Varying a minibinder against a bacterial abortive phage infection protein

The surface covered by this binder lies on a mostly helical stretch at the end of the target sequence, from a bacterial abortive phage infection protein. It has a hydrophobic middle, bordered by glutamates, a group of amide side chains and some exposed backbone. All structures and effects described here came from computation, not from experiments.

The target: MILKHKQCLELYNSDYMIKEKLKNNTLFKIEKGLYSTIKNYSYLEVILTKYPQAILTMDSAFYYHALTDVIPEKYHLITSKDAYKIQDKNIKQYFIKDDYLNYGKETKVIHGINMNIYSKERLLIELIRYKNKLPFDYYKEIIDSYRKIIHELNLEKIEEYAYTLPKSQMVMNTIQMEVF

The starting 66-residue minibinder: MTREQRYHKAAFAVARKGQAVRKKADGPLTDDDLRELRDFWRETAAPFSRDERARLYGEMMRVANR

Predicted starting complex, target first:
């Protein structure tokens, strides 16, 4: 479990008790103000704790949904356009208007931490919106994955997202040409 | 609604019809399933050009044969 300092104070009642837990190896300091109850914590859990409003997208979400076998080199997060830039070399941050941010957001719980991630339906629109910034073979592999599962997807939601999000005409045409 | 918007709505409508027929079918599509698909497509695609109607049919059938 990853804890912010305030959560440690609530759990252990004092800075003295926090120091005692650190001394006896029942609590581990990750960085200033951030702690783990286990020694071998995952970096994903750290990211989810530090950025609870961010949503996993693109490479991270494609891999999570088994739309690709390519393991992402960075954690891909999307935030409001007004959010501060995340200064972490292991994170690729995307920005979008707040009005568009939450369409297709799903929340899952892993090891007691909320994980926000885009649904397969929203990710299809994101894939197409970023087509020209992706390696062609990578893009094509993910499109082929969508062609195999299109019968399982919520087409009403895909249509809603395609009309609502930017570049609607191009997205609609691409879905028809490449996915249907 | 513009013509392009009507076309895109028709594309999603025939895709949903293909999906619905595929979900009901237990194995290969029957002649009755194929007739259901053609009748829906014929009505839905009627306002569009020959090339657009053919594309809509192909999209529907690709989804239905999944």

The binder's first helix lay across the site, while its third helix and tail met the target around F180, the last residue shown. Each candidate made one swap in the incumbent, the best design up to that point.

The first swap was F12->L, in helix 1, where the phenylalanine nestled among the target's I158, E159, M172, I175 and F180. The modelled interaction became far weaker, and no reliable binding arrangement emerged. Leucine is also hydrophobic, but probably could not fill the space of the ring.

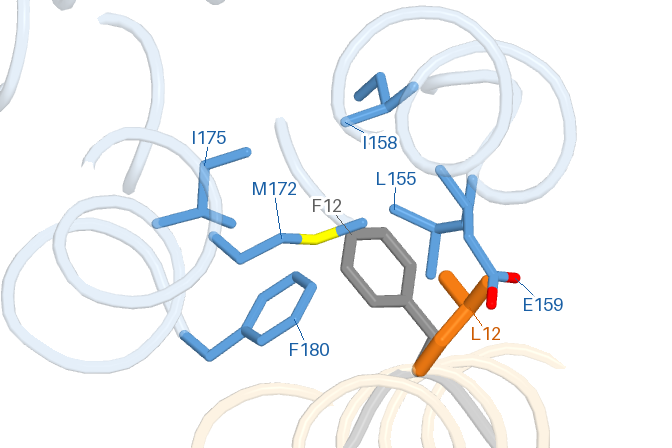
F12->L laid onto the earlier pose, with the old side chain in gray, the new one in orange and target residues, including I158, M172 and F180, in blue. Only one of the repeated predictions is pictured each time, with dashes for its possible hydrogen bonds; the text goes by what most predictions agree on, which may be fewer bonds.

A turn earlier, H8->N replaced a histidine that rested on the target's M172 and hydrogen-bonded to N173. Predicted strength stayed about the same. Asparagine kept those contacts and added bonds to Q169 and Q176, which evidently brought no net benefit, so H8 stayed.

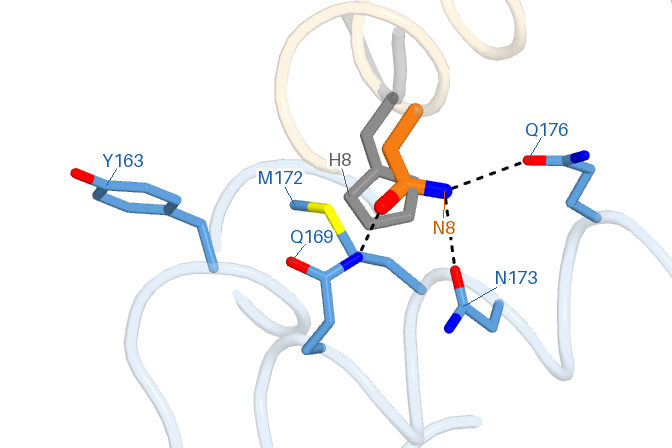
H8->N with target residues Q169, M172, N173 and Q176.

K9->Y changed the neighboring lysine, which only grazed the target's E159. The result was a much weaker modelled interaction, with no dependable placement of the binder. So faint a contact does not explain the loss, though a positive charge may suit this acidic edge better than a bulky ring.

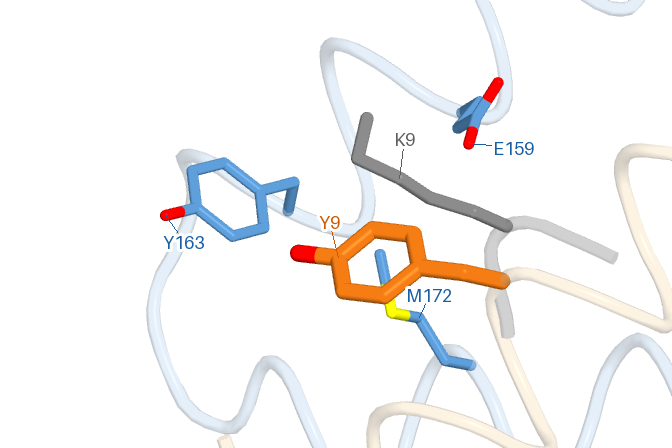
K9->Y with target residues E159, Y163 and M172.

Farther along helix 1, K23->R altered a lysine that brushed the target's H151. The modelled interaction grew stronger, making this candidate the incumbent. Arginine hydrogen-bonded to the H151 backbone, probably helped by its longer reach, while the binder's R66 lost its bond to the backbone of target R147.

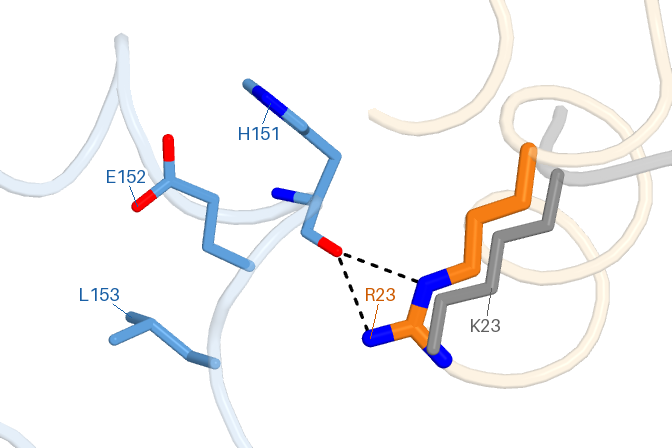
K23->R with target residues H151, E152 and L153.

F12->Y added a hydroxyl to the ring seated among the target's I158, M172 and I175. This greatly weakened the modelled interaction and left the binder's position uncertain. A polar group is likely costly to bury there.

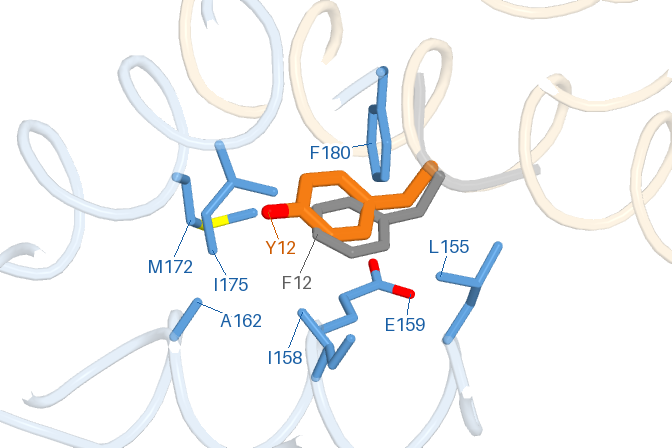
F12->Y with target residues including I158, A162, M172 and I175.

At the binder's tail, R66->Q removed an arginine that lay against the target's R147, despite their like charges, and now bonded to the backbone of V179 and F180. The modelled interaction weakened. Glutamine bonded instead to H151 and the R147 backbone, and binder H8 lost its bond to N173. Holding the target's chain end may have been worth more than relieving the repulsion.

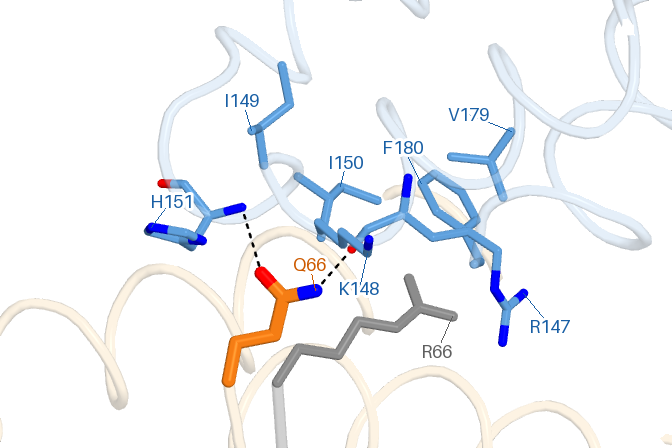
R66->Q with target residues including R147, H151, V179 and F180.

Q19->R replaced a helix 1 glutamine that bonded to the target backbone at I150, H151 and L153 and leaned on H151 and L155. Predicted strength fell sharply, and the complex could not be modelled with confidence. Arginine is longer and its side chain cannot accept hydrogen bonds, so it probably could not reproduce the amide's fit.

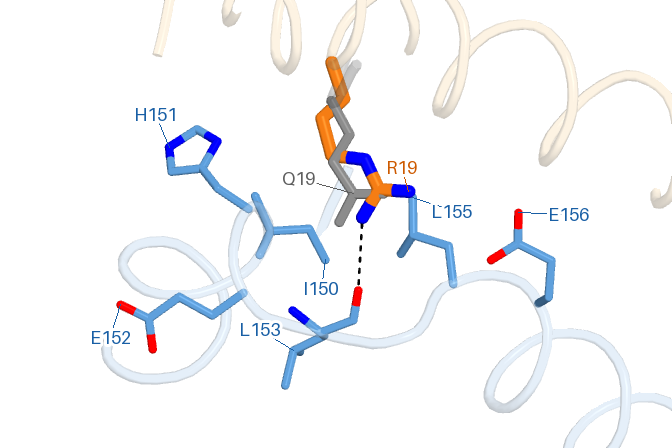
Q19->R with target residues including I150, H151, L153 and L155.

In helix 3, R62->M exchanged an arginine that lay against the target's F180 and bonded to its backbone. A far weaker modelled interaction followed, without a trustworthy pose. Methionine has length but no charge or hydrogen-bond donor, which the target's chain end may require.

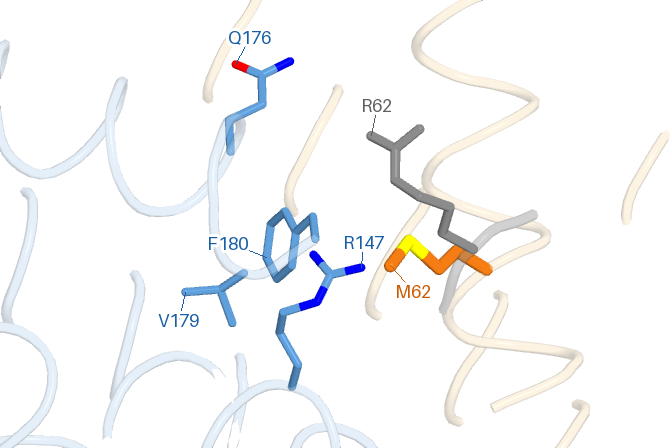
R62->M with target residues R147, Q176, V179 and F180.

R16->M made the same substitution in helix 1, where arginine touched the target's L155 and formed salt bridges with E156 and E159. The modelled interaction was much weaker, and no convincing complex formed. Losing the charge pairing is the likely cause.

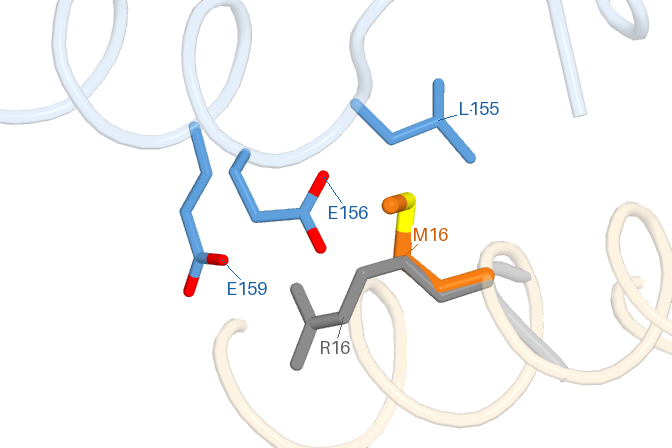
R16->M laid onto the earlier pose, with target residues L155, E156 and E159.

E59->I changed a helix 3 glutamate that hydrogen-bonded to the target's Q176 and lay against both Q176 and F180. The modelled interaction became far stronger, and I59 joined R23 in the incumbent. Isoleucine contacted just F180, whose ring plausibly prefers a hydrocarbon neighbor to an acid. Other contacts shifted too, with binder R23 gaining a bond to the backbone of target L153.

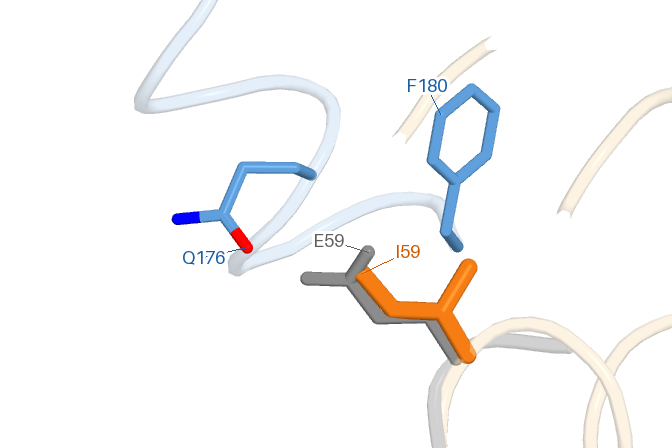
E59->I with target residues Q176 and F180.

Early in helix 1, Y7->Q replaced a tyrosine that rested on the target's Q176 and hydrogen-bonded to it. The modelled interaction was essentially unchanged, and the incumbent kept Y7. Glutamine preserved the bond, suggesting that the ring was dispensable.

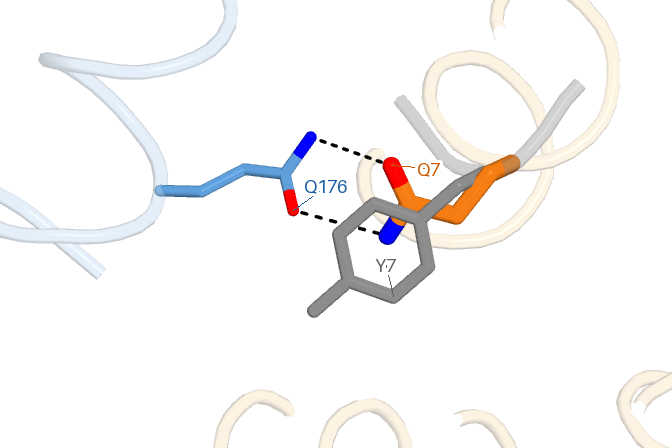
Y7->Q with target residue Q176.

Q19->F revisited the glutamine, now bonded to the target backbone at I150 and L153 and touching L155. This candidate's modelled interaction was far weaker. The ring lay against I150, H151, L155 and F180, but the backbone bonds were gone, as was the one from binder R23 to L153. Added packing apparently could not replace them.

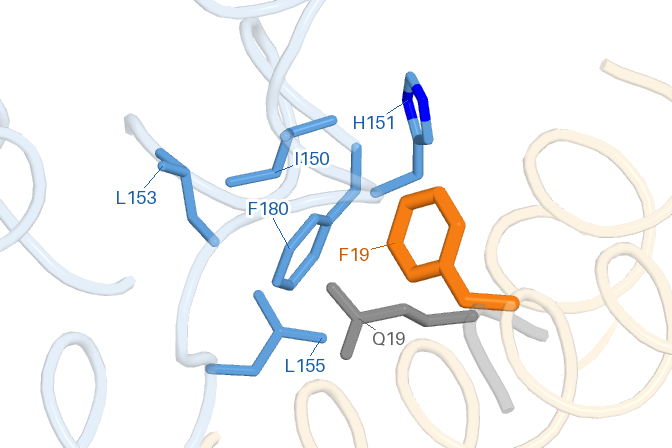
Q19->F with target residues I150, H151, L153, L155 and F180.

With R62->L, leucine took the place of the arginine bonded to the backbone of target F180. Predicted strength dropped steeply. Leucine hardly reached F180, and the binder's R66 lost its own bond there. Like the methionine result, this pointed to a need for a charged donor.

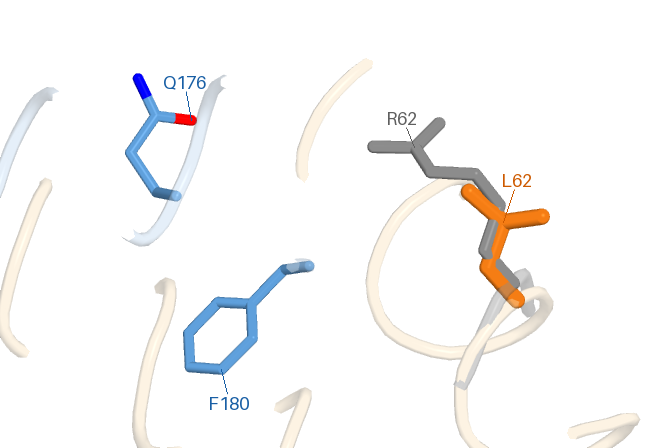
R62->L with target residues Q176 and F180.

Y7->S put a small side chain in place of the tyrosine that touched and bonded to the target's Q176. The modelled interaction got weaker. Serine made no lasting target contact, probably being too short to span a gap that tyrosine and glutamine could bridge.

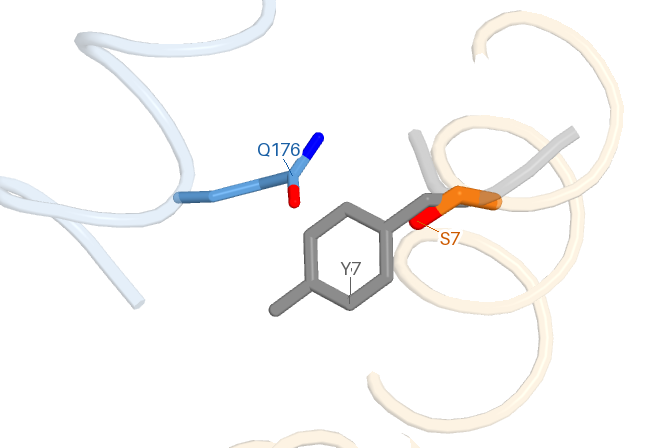
Y7->S with target residue Q176.

H8->D replaced the histidine, which now rested on the target's M172 and N173. The swap strengthened the modelled interaction and was carried forward. Aspartate stayed against M172 and bonded to Q169 and Q176, while binder E4 regained its hold on Q169 and binder Y7 let go of Q176. A charged acceptor may suit these amides better than asparagine did, although that swap was made in an earlier incumbent.

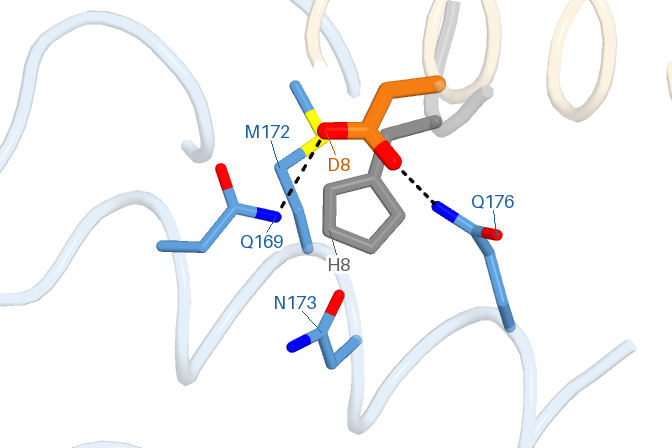
H8->D with target residues Q169, M172, N173 and Q176.

F12->W enlarged the ring that sat among the target's I158, E159, M172, I175 and F180. The modelled interaction came out much weaker. Tryptophan reached L155 but lost M172, and binder D8 lost its bond to Q169, suggesting that the extra bulk disturbed the fit.

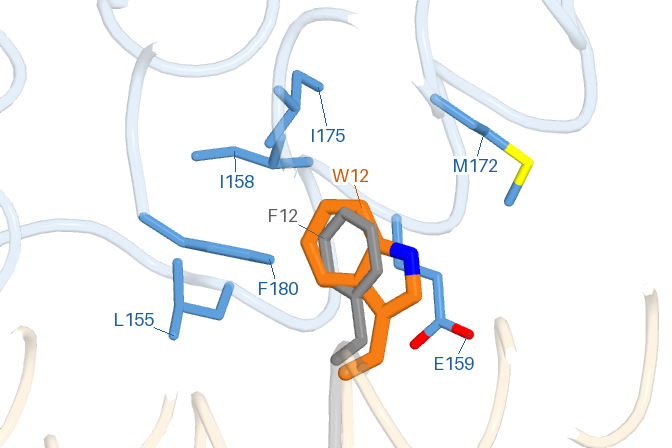
F12->W with target residues including L155, I158, M172 and F180.

F12->Y was then tried in the current incumbent, whose phenylalanine still had those same partners. Once again the modelled interaction weakened greatly. This time tyrosine found a place, bonding to the target's M172 backbone and touching Q176, but it lost I158. Accommodating the hydroxyl may have pulled the ring from its hydrophobic seat.

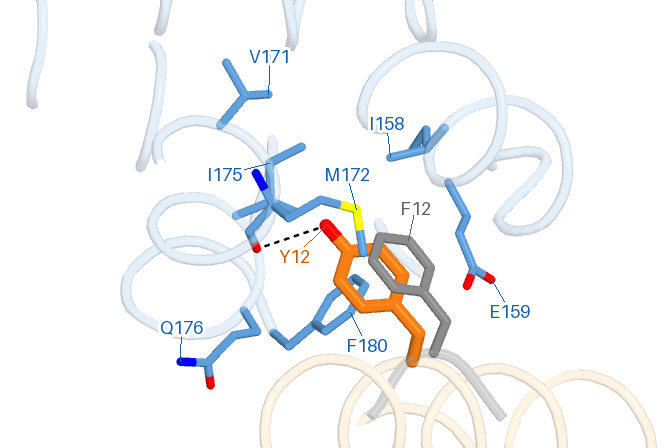
F12->Y with target residues including I158, M172, Q176 and F180.

The best design overall combined H8->D, K23->R and E59->I. Its interface was confidently predicted, and its modelled interaction was far stronger than that of the start.

Its sequence: MTREQRYDKAAFAVARKGQAVRRKADGPLTDDDLRELRDFWRETAAPFSRDERARLYGIMMRVANR

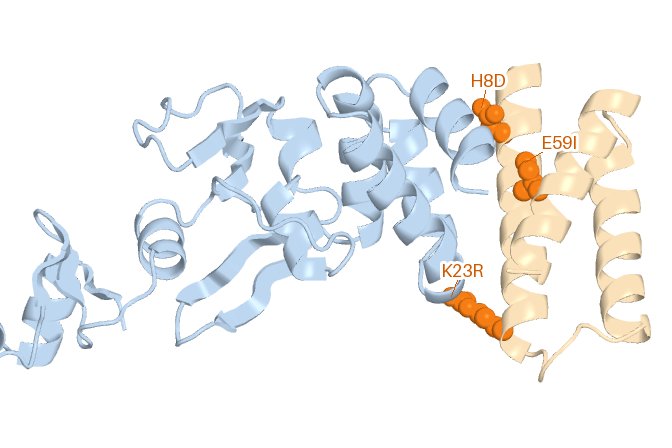
The whole final complex, with the target in pale blue, the binder in pale orange and the changed side chains D8, R23 and I59 as orange spheres.

For the target's hydrophobic middle, the predictions favored phenylalanine at binder position 12, with isoleucine at 59 against target F180. Around that core they favored specific polar partners: the binder's Q19 and R23 for the target backbone between I150 and L153, R16 for the acidic edge at E156 and E159, and R62 and R66 for the chain end. Aspartate at binder position 8 suited the target's Q169 and Q176, and position 7 accepted tyrosine or glutamine.

The predictions argued against resizing the ring at 12 or giving it a hydroxyl, putting arginine or phenylalanine at 19, and trading the arginines at 16 or 62 for hydrophobic residues. Tyrosine at 9 was also very costly, while serine at 7 and glutamine at 66 were less so.